An arginine on one helix of the bacterial GYD domain protein marked this binding site, with a hydrophobic patch beside it and a glycine-rich turn beyond. The binder was an antibody Fv, ranked here against a series of variants.

Target sequence: MSKYLFKSRLAPEGLKGLLSEGATARREAVERMVEGLGGRVESMYWAFGDDDVYVTAELPGNTSAAAMGMVVSSVGGVRTSTVVLLSADEIDEAARQKVQYRAPGA

Starting Fv: VH: QVQLVQSGAEVKKPGASVKVSCKGSGYTFTYVAMHWVRQAPGQRLEWIGEIVPNIDKIRYNQKFKGRVTLTVDISASTAYMELSSLRSEDTAVYYCARNRLPVFGAAIWGQGTLVTVSS VL: DVVMTQSPLSLPVTPGEPASISCRSSQSFSGFLEGLFINWYLQKPGQSPQLLIYGASNRASGVPDRFSGSGSGTDFTLKISRVEAEDVGVYYCMQGLHVPNTFGQGTKVEIK

Predicted complex (target, then binder):
């Protein structure tokens, strides 16, 4: 399982849908979608910034995360971007990776 | 190509249990929600529940809570539905079905397993 | 439970003519993501259900162009532009958002 951040900006039609549906119902729909992809929602918040909605979720991998992003974007009324999230342990492992390099002319 | 192959028909007496198997092939079994659905003769389709193996999440139709158990053997790529305390009204064809991107819900169906409960 | 109500329950058709099946839900699916959980299935005689339409309006792989789905909120429609003999069977709408997931009563399409 990998962790992802989905950042979404609502167009006016998407906002109208949220106002009529309510945020609680929207969270339920997101949870069901993520579960259908074999994942779990970790957190979901609405914000007053450049993006309107932030969702963190665990998903089986990049293909599942890409599928979620594409499906959400395809329904209209929302623009979504996806960020791969790494744990501290994963960053420490990356820092331990040895990359062999021979400088040209060295 | 993805396939779901279910175990064969069963005849049971009232009060017994039945365990229907659903073997998947041609895909990674671990990450896909598996649904169970039944259809009594001449009746509509009825959702029993779903299991998402990799997050240990199971959801049951309340109608069957306490009598149904959903499990998965990942190493065998096989899902199971066990229904206990059988009654004559449990006579139905039982289907397994799974999600497949981009479809949210039952996209691929097994062939069905007839369970007959009679004295 | 969310009740899905189909109309008509029986639909005799002449080959080559259009058919339309209605599905009304007891709860609204008006949020922009909720329609993703509305599917249509065809169960041909003696067969397992097969997916026709997913996400209210998307044809599943291999489904002919004569099938189309539409709708939002509480009202969903499946249309067949020209019915063929192979289209006989029972059509079901389904919602997958709310637990328990629920199906409509079915619409039996048959050649008259």
């Amino acid at each position: 399982m990998s962790k992802y951040l989905f950042k979404s900006r609502l167009a006016p039609e998407g906002l109208k849908g949220l106002l009529s549906e309510g945020a609680t119902a929207r969270r339920e729909a997101v949870e069901r979608m993520v579960e259908g992809l074999g994942g779990r929602v970790e957190s979901m918040y609405w914000a007053f910034g450049d993006d309107d909605v932030y969702v963190t979720a665990e998903l089986p991998g990049n293909t599942s995360a890409a599928a979620m992003g594409m499906v959400v974007s395809s329904v209209g009324g929302v623009r979504t971007s996806t960020v791969v999230l790494l744990s501290a342990d994963e960053i420490d492992e990356a820092a331990r990776q040895k990359v062999q390099y021979r400088a040209p002319g060295a | 190509q993805v396939q779901l192959v279910q175990s064969g028909a069963e005849v049971k007496k009232p009060g017994a249990s039945v365990k229907v198997s659903c073997k998947g092939s041609g895909y990674t079994f671990t990450y896909v929600a598996m649904h169970w659905v039944r259809q009594a003769p001449g009746q509509r389709l009825e959702w029993i529940g779903e299991i998402v193996p990799n997050i240990d999440k199971i959801r049951y139709n309340q109608k069957f809570k306490g009598r149904v158990t959903l499990t998965v053997d990942i190493s065998a790529s096989t899902a199971y539905m066990e229904l206990s305390s059988l009654r004559s009204e449990d006579t139905a064809v039982y289907y397994c079905a799974r999600n497949r991107l981009p479809v949210f819900g039952a996209a691929i169906w097994g062939q069905g397993t007839l369970v007959t409960v009679s004295s | 439970d969310v009740v899905m109500t189909q109309s008509p329950l029986s639909l005799p058709v002449t080959p080559g003519e259009p058919a339309s099946i209605s599905c009304r839900s007891s709860q609204s699916f008006s949020g922009f993501l909720e329609g993703l959980f509305i599917n249509w299935y065809l169960q041909k005689p003696g067969q397992s259900p097969q997916l026709l339409i997913y996400g209210a309006s998307n044809r599943a792989s291999g489904v002919p162009d004569r099938f189309s789905g539409s709708g939002s909120g509480t009202d969903f429609t499946l249309k067949i532009s020209r019915v063929e003999a192979e289209d006989v069977g029972v059509y079901y709408c389904m919602q997958g958002l709310h637990v328990p997931n629920t199906f409509g009563q079915g619409t039996k399409v048959e050649i008259k």

Every structure and binding effect below is a model's plausible guess, and none was measured. H: and L: mark the heavy and light chains, each numbered sequentially, and unprefixed residues belong to the target.

At the outset, that arginine, Arg32, formed a salt bridge with H:Glu50 and hydrogen bonds with the backbone of L:Gly96 and L:Leu97. CDR-H3 and CDR-L1 covered the patch around Met33, Val71 and Val75.

The first candidate combined H:Lys57 to Phe with H:Arg59 to Lys and was predicted to be strongly affinity-reducing. In CDR-H2, H:Lys57 had grazed Glu35, while H:Arg59 had formed a salt bridge with it, close to the like charge of Arg32. No reliable pose emerged to show which swap mattered, and the start remained the parent sequence.

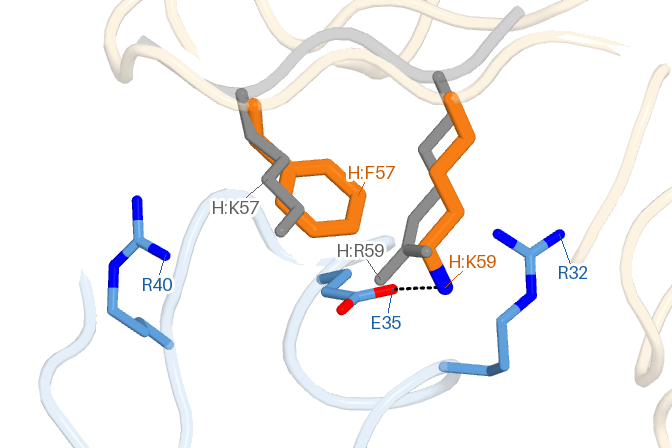
H:Lys57 to Phe and H:Arg59 to Lys near Arg32, Glu35 and Arg40, with old side chains gray, new ones orange and target residues blue. The close-ups each come from a single predicted structure, whose polar contacts are dashed; the text goes by what most predictions agree on, which may be fewer bonds.

Checked in silico, H:Arg59 to Glu with H:Leu101 to Met looked like a downgrade. The charge reversal might have suited Arg32 but repelled Glu35, and methionine replaced a branched CDR-H3 side chain that had rested on Leu37 and Ala67. The complex was too uncertain to judge either effect.

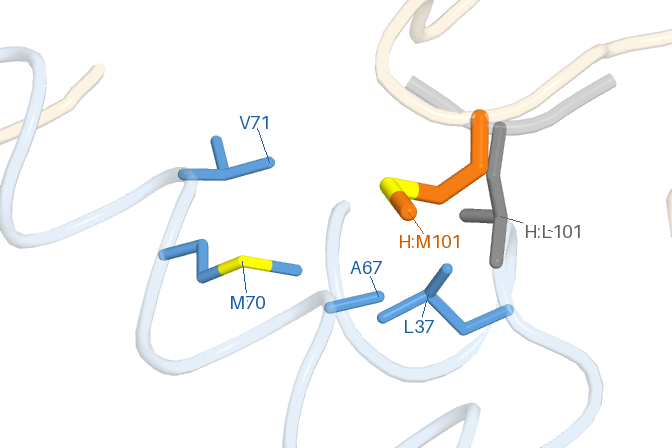
H:Leu101 to Met beside Leu37, Ala67, Met70 and Val71.

In the modelling, L:Glu34 to Gly with L:Gly96 to Ala appeared neutral and was not retained. Glycine removed an acid near Glu21 but made no stable contact, while L:Ala96 kept the backbone hydrogen bond to Arg32. Any electrostatic relief may have been offset as L:Phe32 left Leu10 and L:Leu33 left Val72.

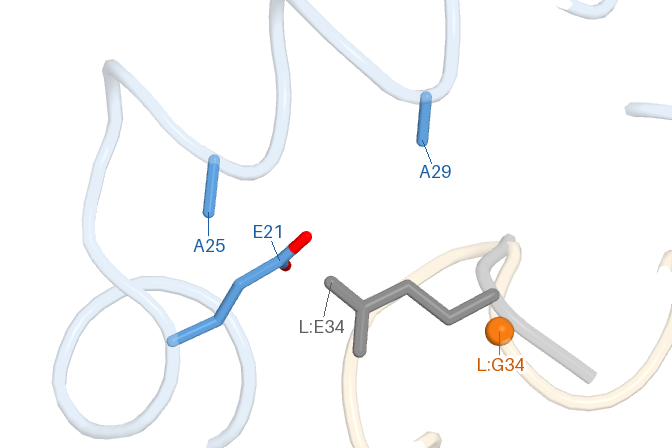
L:Glu34 to Gly near Glu21, Ala25 and Ala29.

L:Leu36 to Trp with L:Leu97 to Ile was computed to be affinity-reducing. L:Leu36 had lain against Val71 and Val75, and L:Leu97, in CDR-L3, against Ala29 and Arg32. A bulky indole or a shifted branch point could have disturbed the fit against these helices, but there was no dependable pose to inspect.

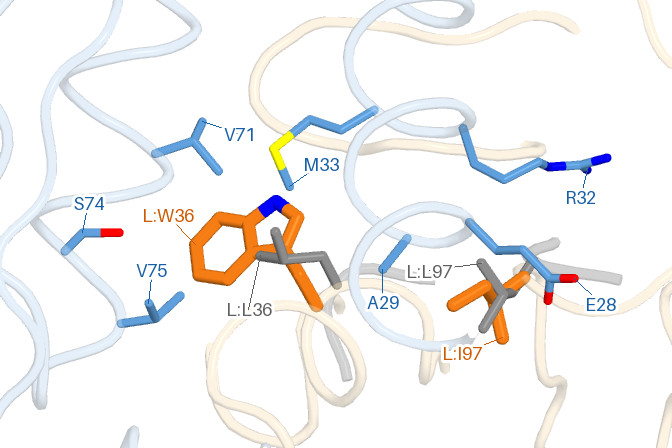
L:Leu36 to Trp and L:Leu97 to Ile among Ala29, Arg32, Met33, Val71 and Val75.

An in silico check of L:Gly31 to Met with L:Phe37 to Trp suggested a poorer binder. The glycine had only brushed Glu21 and Arg26, whereas the phenyl ring had covered Ala29, Arg32 and Met33. Both swaps enlarged CDR-L1, so crowding was plausible, although the model could not place this Fv with confidence.

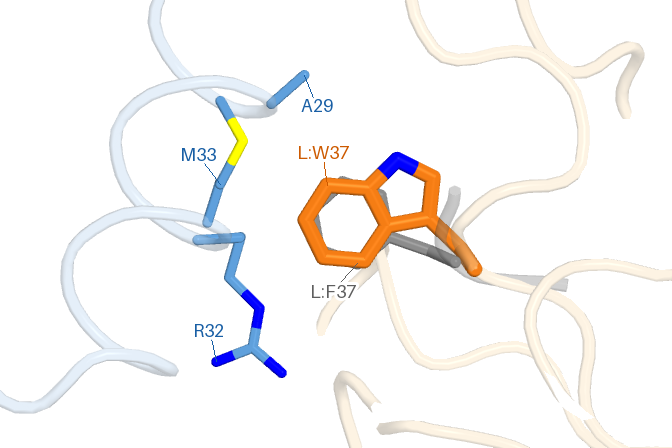
L:Phe37 to Trp beside Ala29, Arg32 and Met33.

By prediction, H:Arg59 to Phe with L:Phe32 to Asn left binding about level, and the parent sequence stood. H:Phe59 gave up the Glu35 salt bridge but lay against Arg32 without repulsion, and H:Lys57 took up pairing with Glu35. L:Asn32 made only glancing contacts where the ring had engaged Leu10, Arg26, Val75 and Val78. Gains and losses may have cancelled.

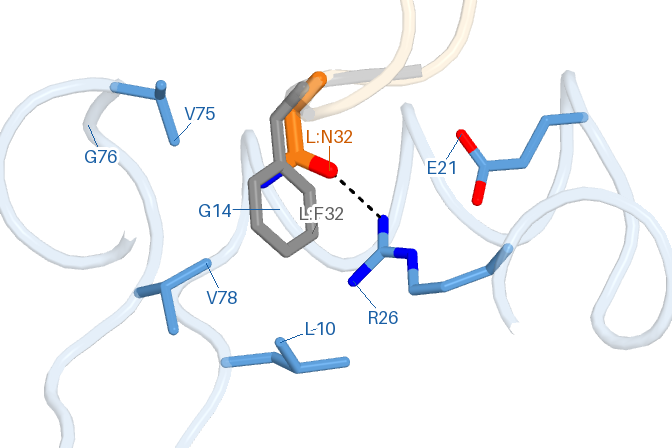
L:Phe32 to Asn among Leu10, Arg26, Val75 and Val78.

The model classed H:Ile55 to Thr with H:Leu101 to Gly as affinity-reducing. The isoleucine had leaned on Gly39 and Arg40, where the turn entered a strand, and the leucine on Leu37 and Ala67. Both swaps removed nonpolar surface, a likely cost, though no trustworthy pose confirmed it.

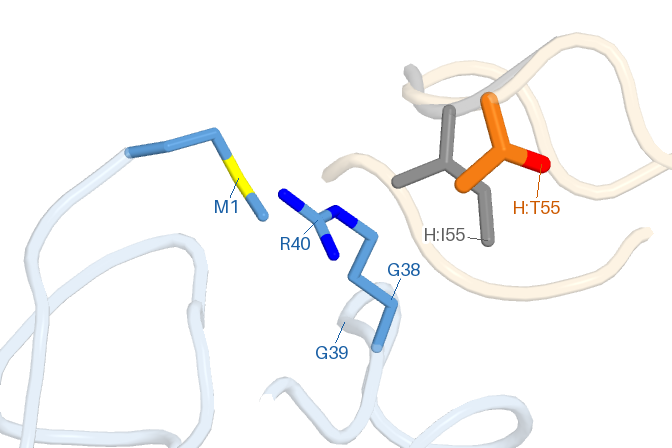
H:Ile55 to Thr near Met1, Gly38, Gly39 and Arg40.

Tested computationally, L:Leu33 to Phe with L:Phe37 to Tyr looked like a step down. The first enlarged a side chain touching Val72, and the second added a hydroxyl to the ring over Ala29, Arg32 and Met33. These spots may have had little room for bulk or polarity, but the new contacts remained unresolved.

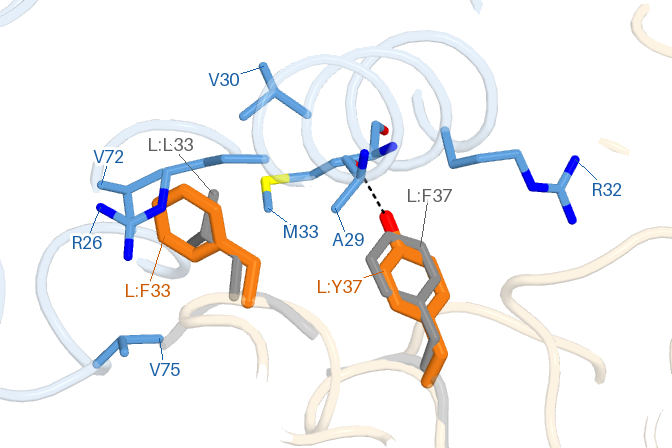
L:Leu33 to Phe and L:Phe37 to Tyr near Ala29, Arg32, Met33 and Val72.

H:Val32 to Phe with L:Glu34 to Tyr appeared to boost predicted binding, and this candidate became the parent sequence. In CDR-H1, the valine had made no lasting contact, and the phenylalanine just reached Gly36 and Gly38. L:Tyr34 replaced the repulsion near Glu21 with packing against Ala25 and Ala29 and a hydrogen bond to the Ala25 backbone. Nearby, the L:Phe32 backbone bonded to Glu21, although L:Phe37 slipped off Ala29. Neither swap could be credited alone.

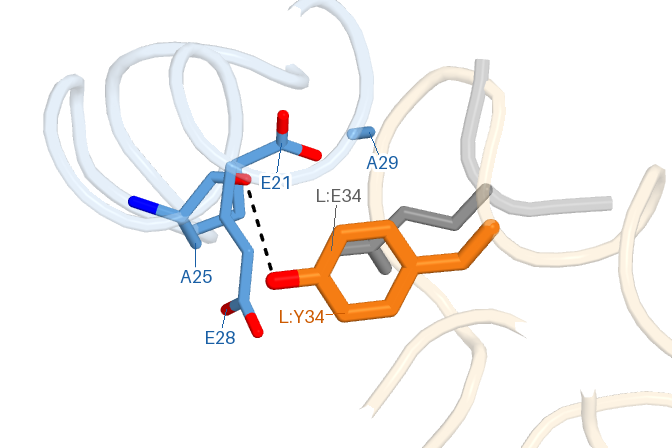
L:Glu34 to Tyr beside Glu21, Ala25, Glu28 and Ala29.

H:Pro102 to Met with L:Phe32 to Leu was predicted to be affinity-enhancing, and both swaps entered the parent sequence. The CDR-H3 proline had held no steady contact, whereas methionine reached Ala67 and Val71, a nonpolar helix face suited to its long, flexible side chain. L:Leu32 preserved the ring's contacts with Arg26, Val75 and Val78 and added Gly14. L:Leu36 also gained Met33 and L:Phe37 regained Ala29, so fuller hydrophobic coverage was a reasonable explanation.

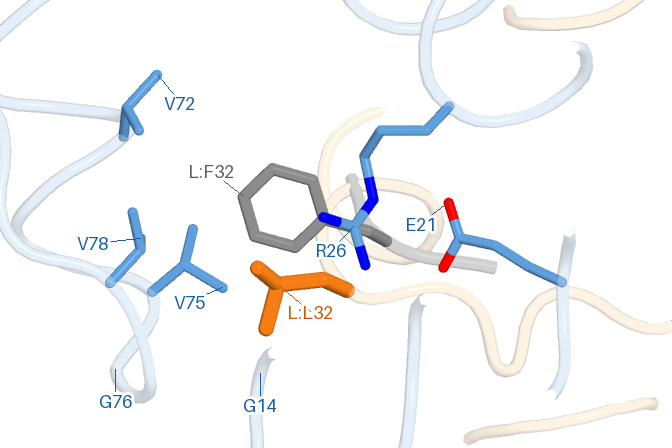
L:Phe32 to Leu among Gly14, Glu21, Arg26, Val75 and Val78.

In silico, H:Tyr31 to His with L:Phe37 to Tyr looked like a downgrade from that parent sequence. Histidine still met Pro60, as tyrosine had. L:Tyr37 hydrogen-bonded to the backbone of Ala29 and Met33 but no longer packed against Ala29, and L:Leu36 lost Met33. The new bonds may not have repaid the cost of burying a hydroxyl.

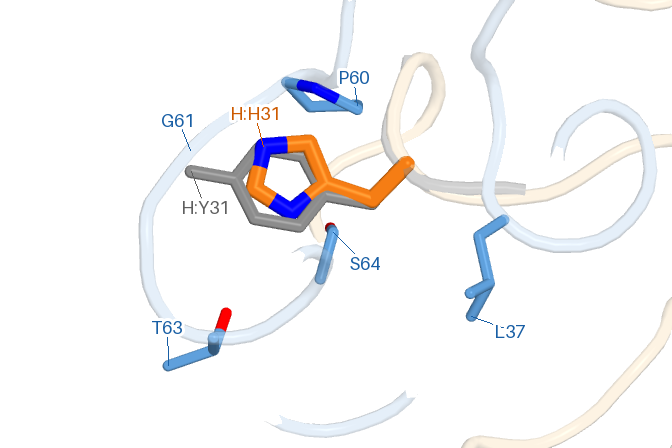
H:Tyr31 to His near Leu37, Pro60, Gly61 and Ser64.

According to the calculations, H:Arg59 to Lys with L:Leu36 to Met appeared to compromise binding severely. Lysine kept the Glu35 salt bridge and the repulsion from Arg32, but lost the packing against Arg32 that arginine provided in this parent sequence. L:Met36 held Met33 and Val71 but released Val75. Either loss could have contributed, though such modest changes hardly explained the size of the drop.

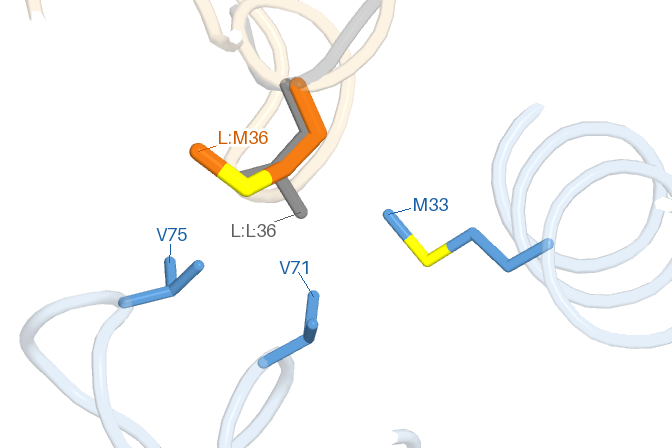
L:Leu36 to Met beside Met33, Val71 and Val75.

The prediction for H:Asn99 to Leu with L:Phe37 to Ser was strongly affinity-reducing. Leucine stayed against Gly36 but could not hydrogen-bond to its backbone as asparagine had. Serine kept none of the ring's contacts with Ala29, Arg32 and Met33. Uncovering that helix face seemed the likelier cause, although the swaps were not tested apart.

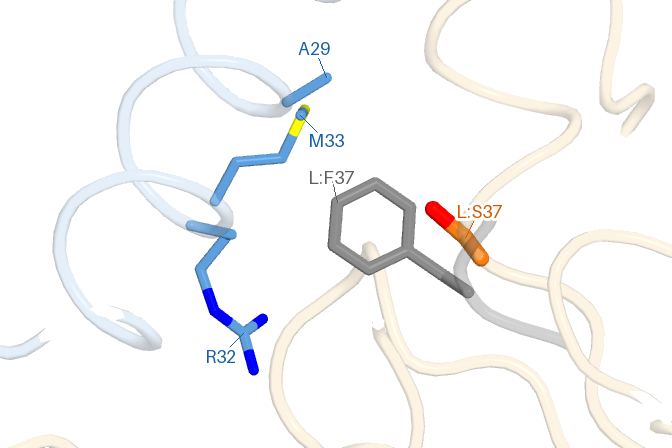
L:Phe37 to Ser beside Ala29, Arg32 and Met33.

When modelled, H:Tyr31 to Glu with L:Leu32 to Lys looked like a weaker binder. Glutamate still touched Pro60, but without an aromatic face to lay against it. Lysine merely skimmed Val75, forfeiting the leucine's packing and the backbone bond to Glu21. A positive charge was probably ill suited to a spot lined by valines and Arg26.

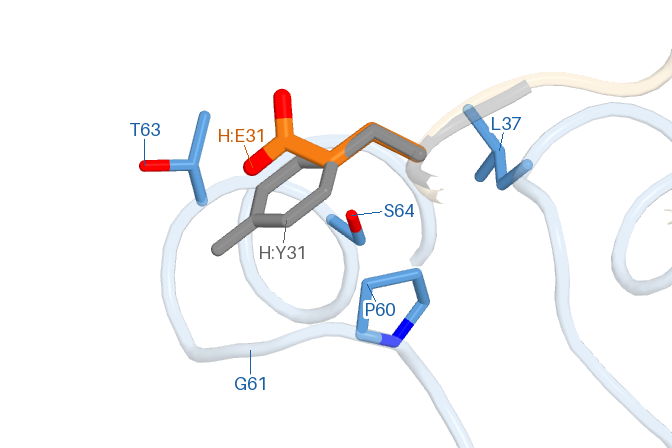
H:Tyr31 to Glu near Leu37, Pro60, Gly61 and Ser64.

H:Arg100 to Gly with L:Tyr34 to Glu appeared to strengthen computed binding, and both were carried forward. The CDR-H3 arginine had made no stable target contact, and glycine only brushed Leu37. L:Glu34 surrendered the tyrosine's hold on Ala29 and restored the like charge near Glu21. Elsewhere, L:Leu33 gained Val72 and H:Asn99 lost its hydrogen bond to Gly36. The contacts did not explain the gain, though glycine may have let the loop settle more easily.

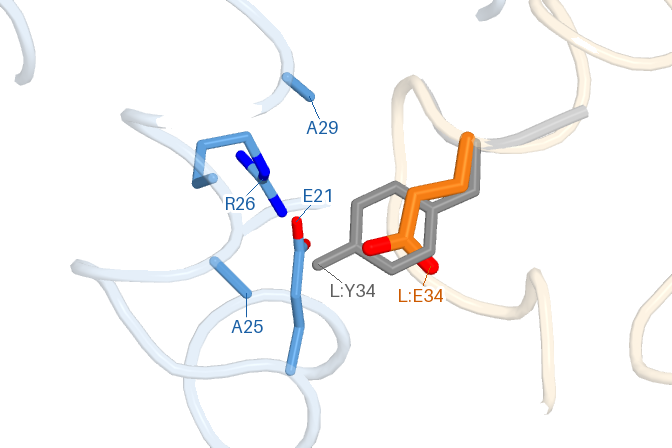
L:Tyr34 to Glu near Glu21, Ala25, Arg26 and Ala29.

That candidate was the best overall, with a confidently modelled interface and predicted binding far above the start. Its net swaps were H:Val32 to Phe, H:Arg100 to Gly, H:Pro102 to Met and L:Phe32 to Leu.

Final Fv: VH: QVQLVQSGAEVKKPGASVKVSCKGSGYTFTYFAMHWVRQAPGQRLEWIGEIVPNIDKIRYNQKFKGRVTLTVDISASTAYMELSSLRSEDTAVYYCARNGLMVFGAAIWGQGTLVTVSS VL: DVVMTQSPLSLPVTPGEPASISCRSSQSFSGLLEGLFINWYLQKPGQSPQLLIYGASNRASGVPDRFSGSGSGTDFTLKISRVEAEDVGVYYCMQGLHVPNTFGQGTKVEIK

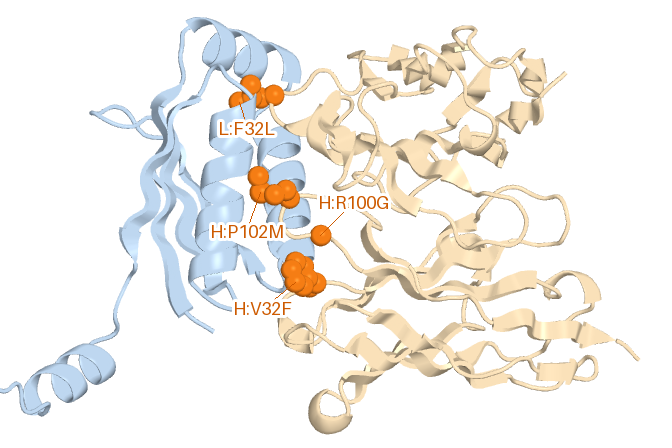
The whole final complex, with the target pale blue, the binder pale orange and side chains that differ from the start as orange spheres.

The predictions favored a binder that covered the target's helices with well-fitted nonpolar side chains. These were L:Phe37 over Ala29, Arg32 and Met33, L:Leu36 and H:Phe104 across Met33 and Val71, H:Leu101 and H:Met102 around Ala67, and L:Leu32 and L:Leu33 toward Val72, Val75 and Val78. Around this core, Arg32 was held by the acidic H:Glu50 and the CDR-L3 backbone, Glu35 by H:Arg59, Arg40 by H:Ile55, and Pro60 by the ring of H:Tyr31. H:Phe32 and H:Gly100 accompanied gains despite little direct contact, and L:34 showed no clear preference.

Because the swaps came in pairs, preferences at single positions remained inferences. The predictions ran most consistently against replacing L:Phe37, whether with something larger, smaller or more polar. They also disfavored candidates that put lysine at H:59 or L:32, or that gave up L:Leu36, H:Leu101 or H:Tyr31.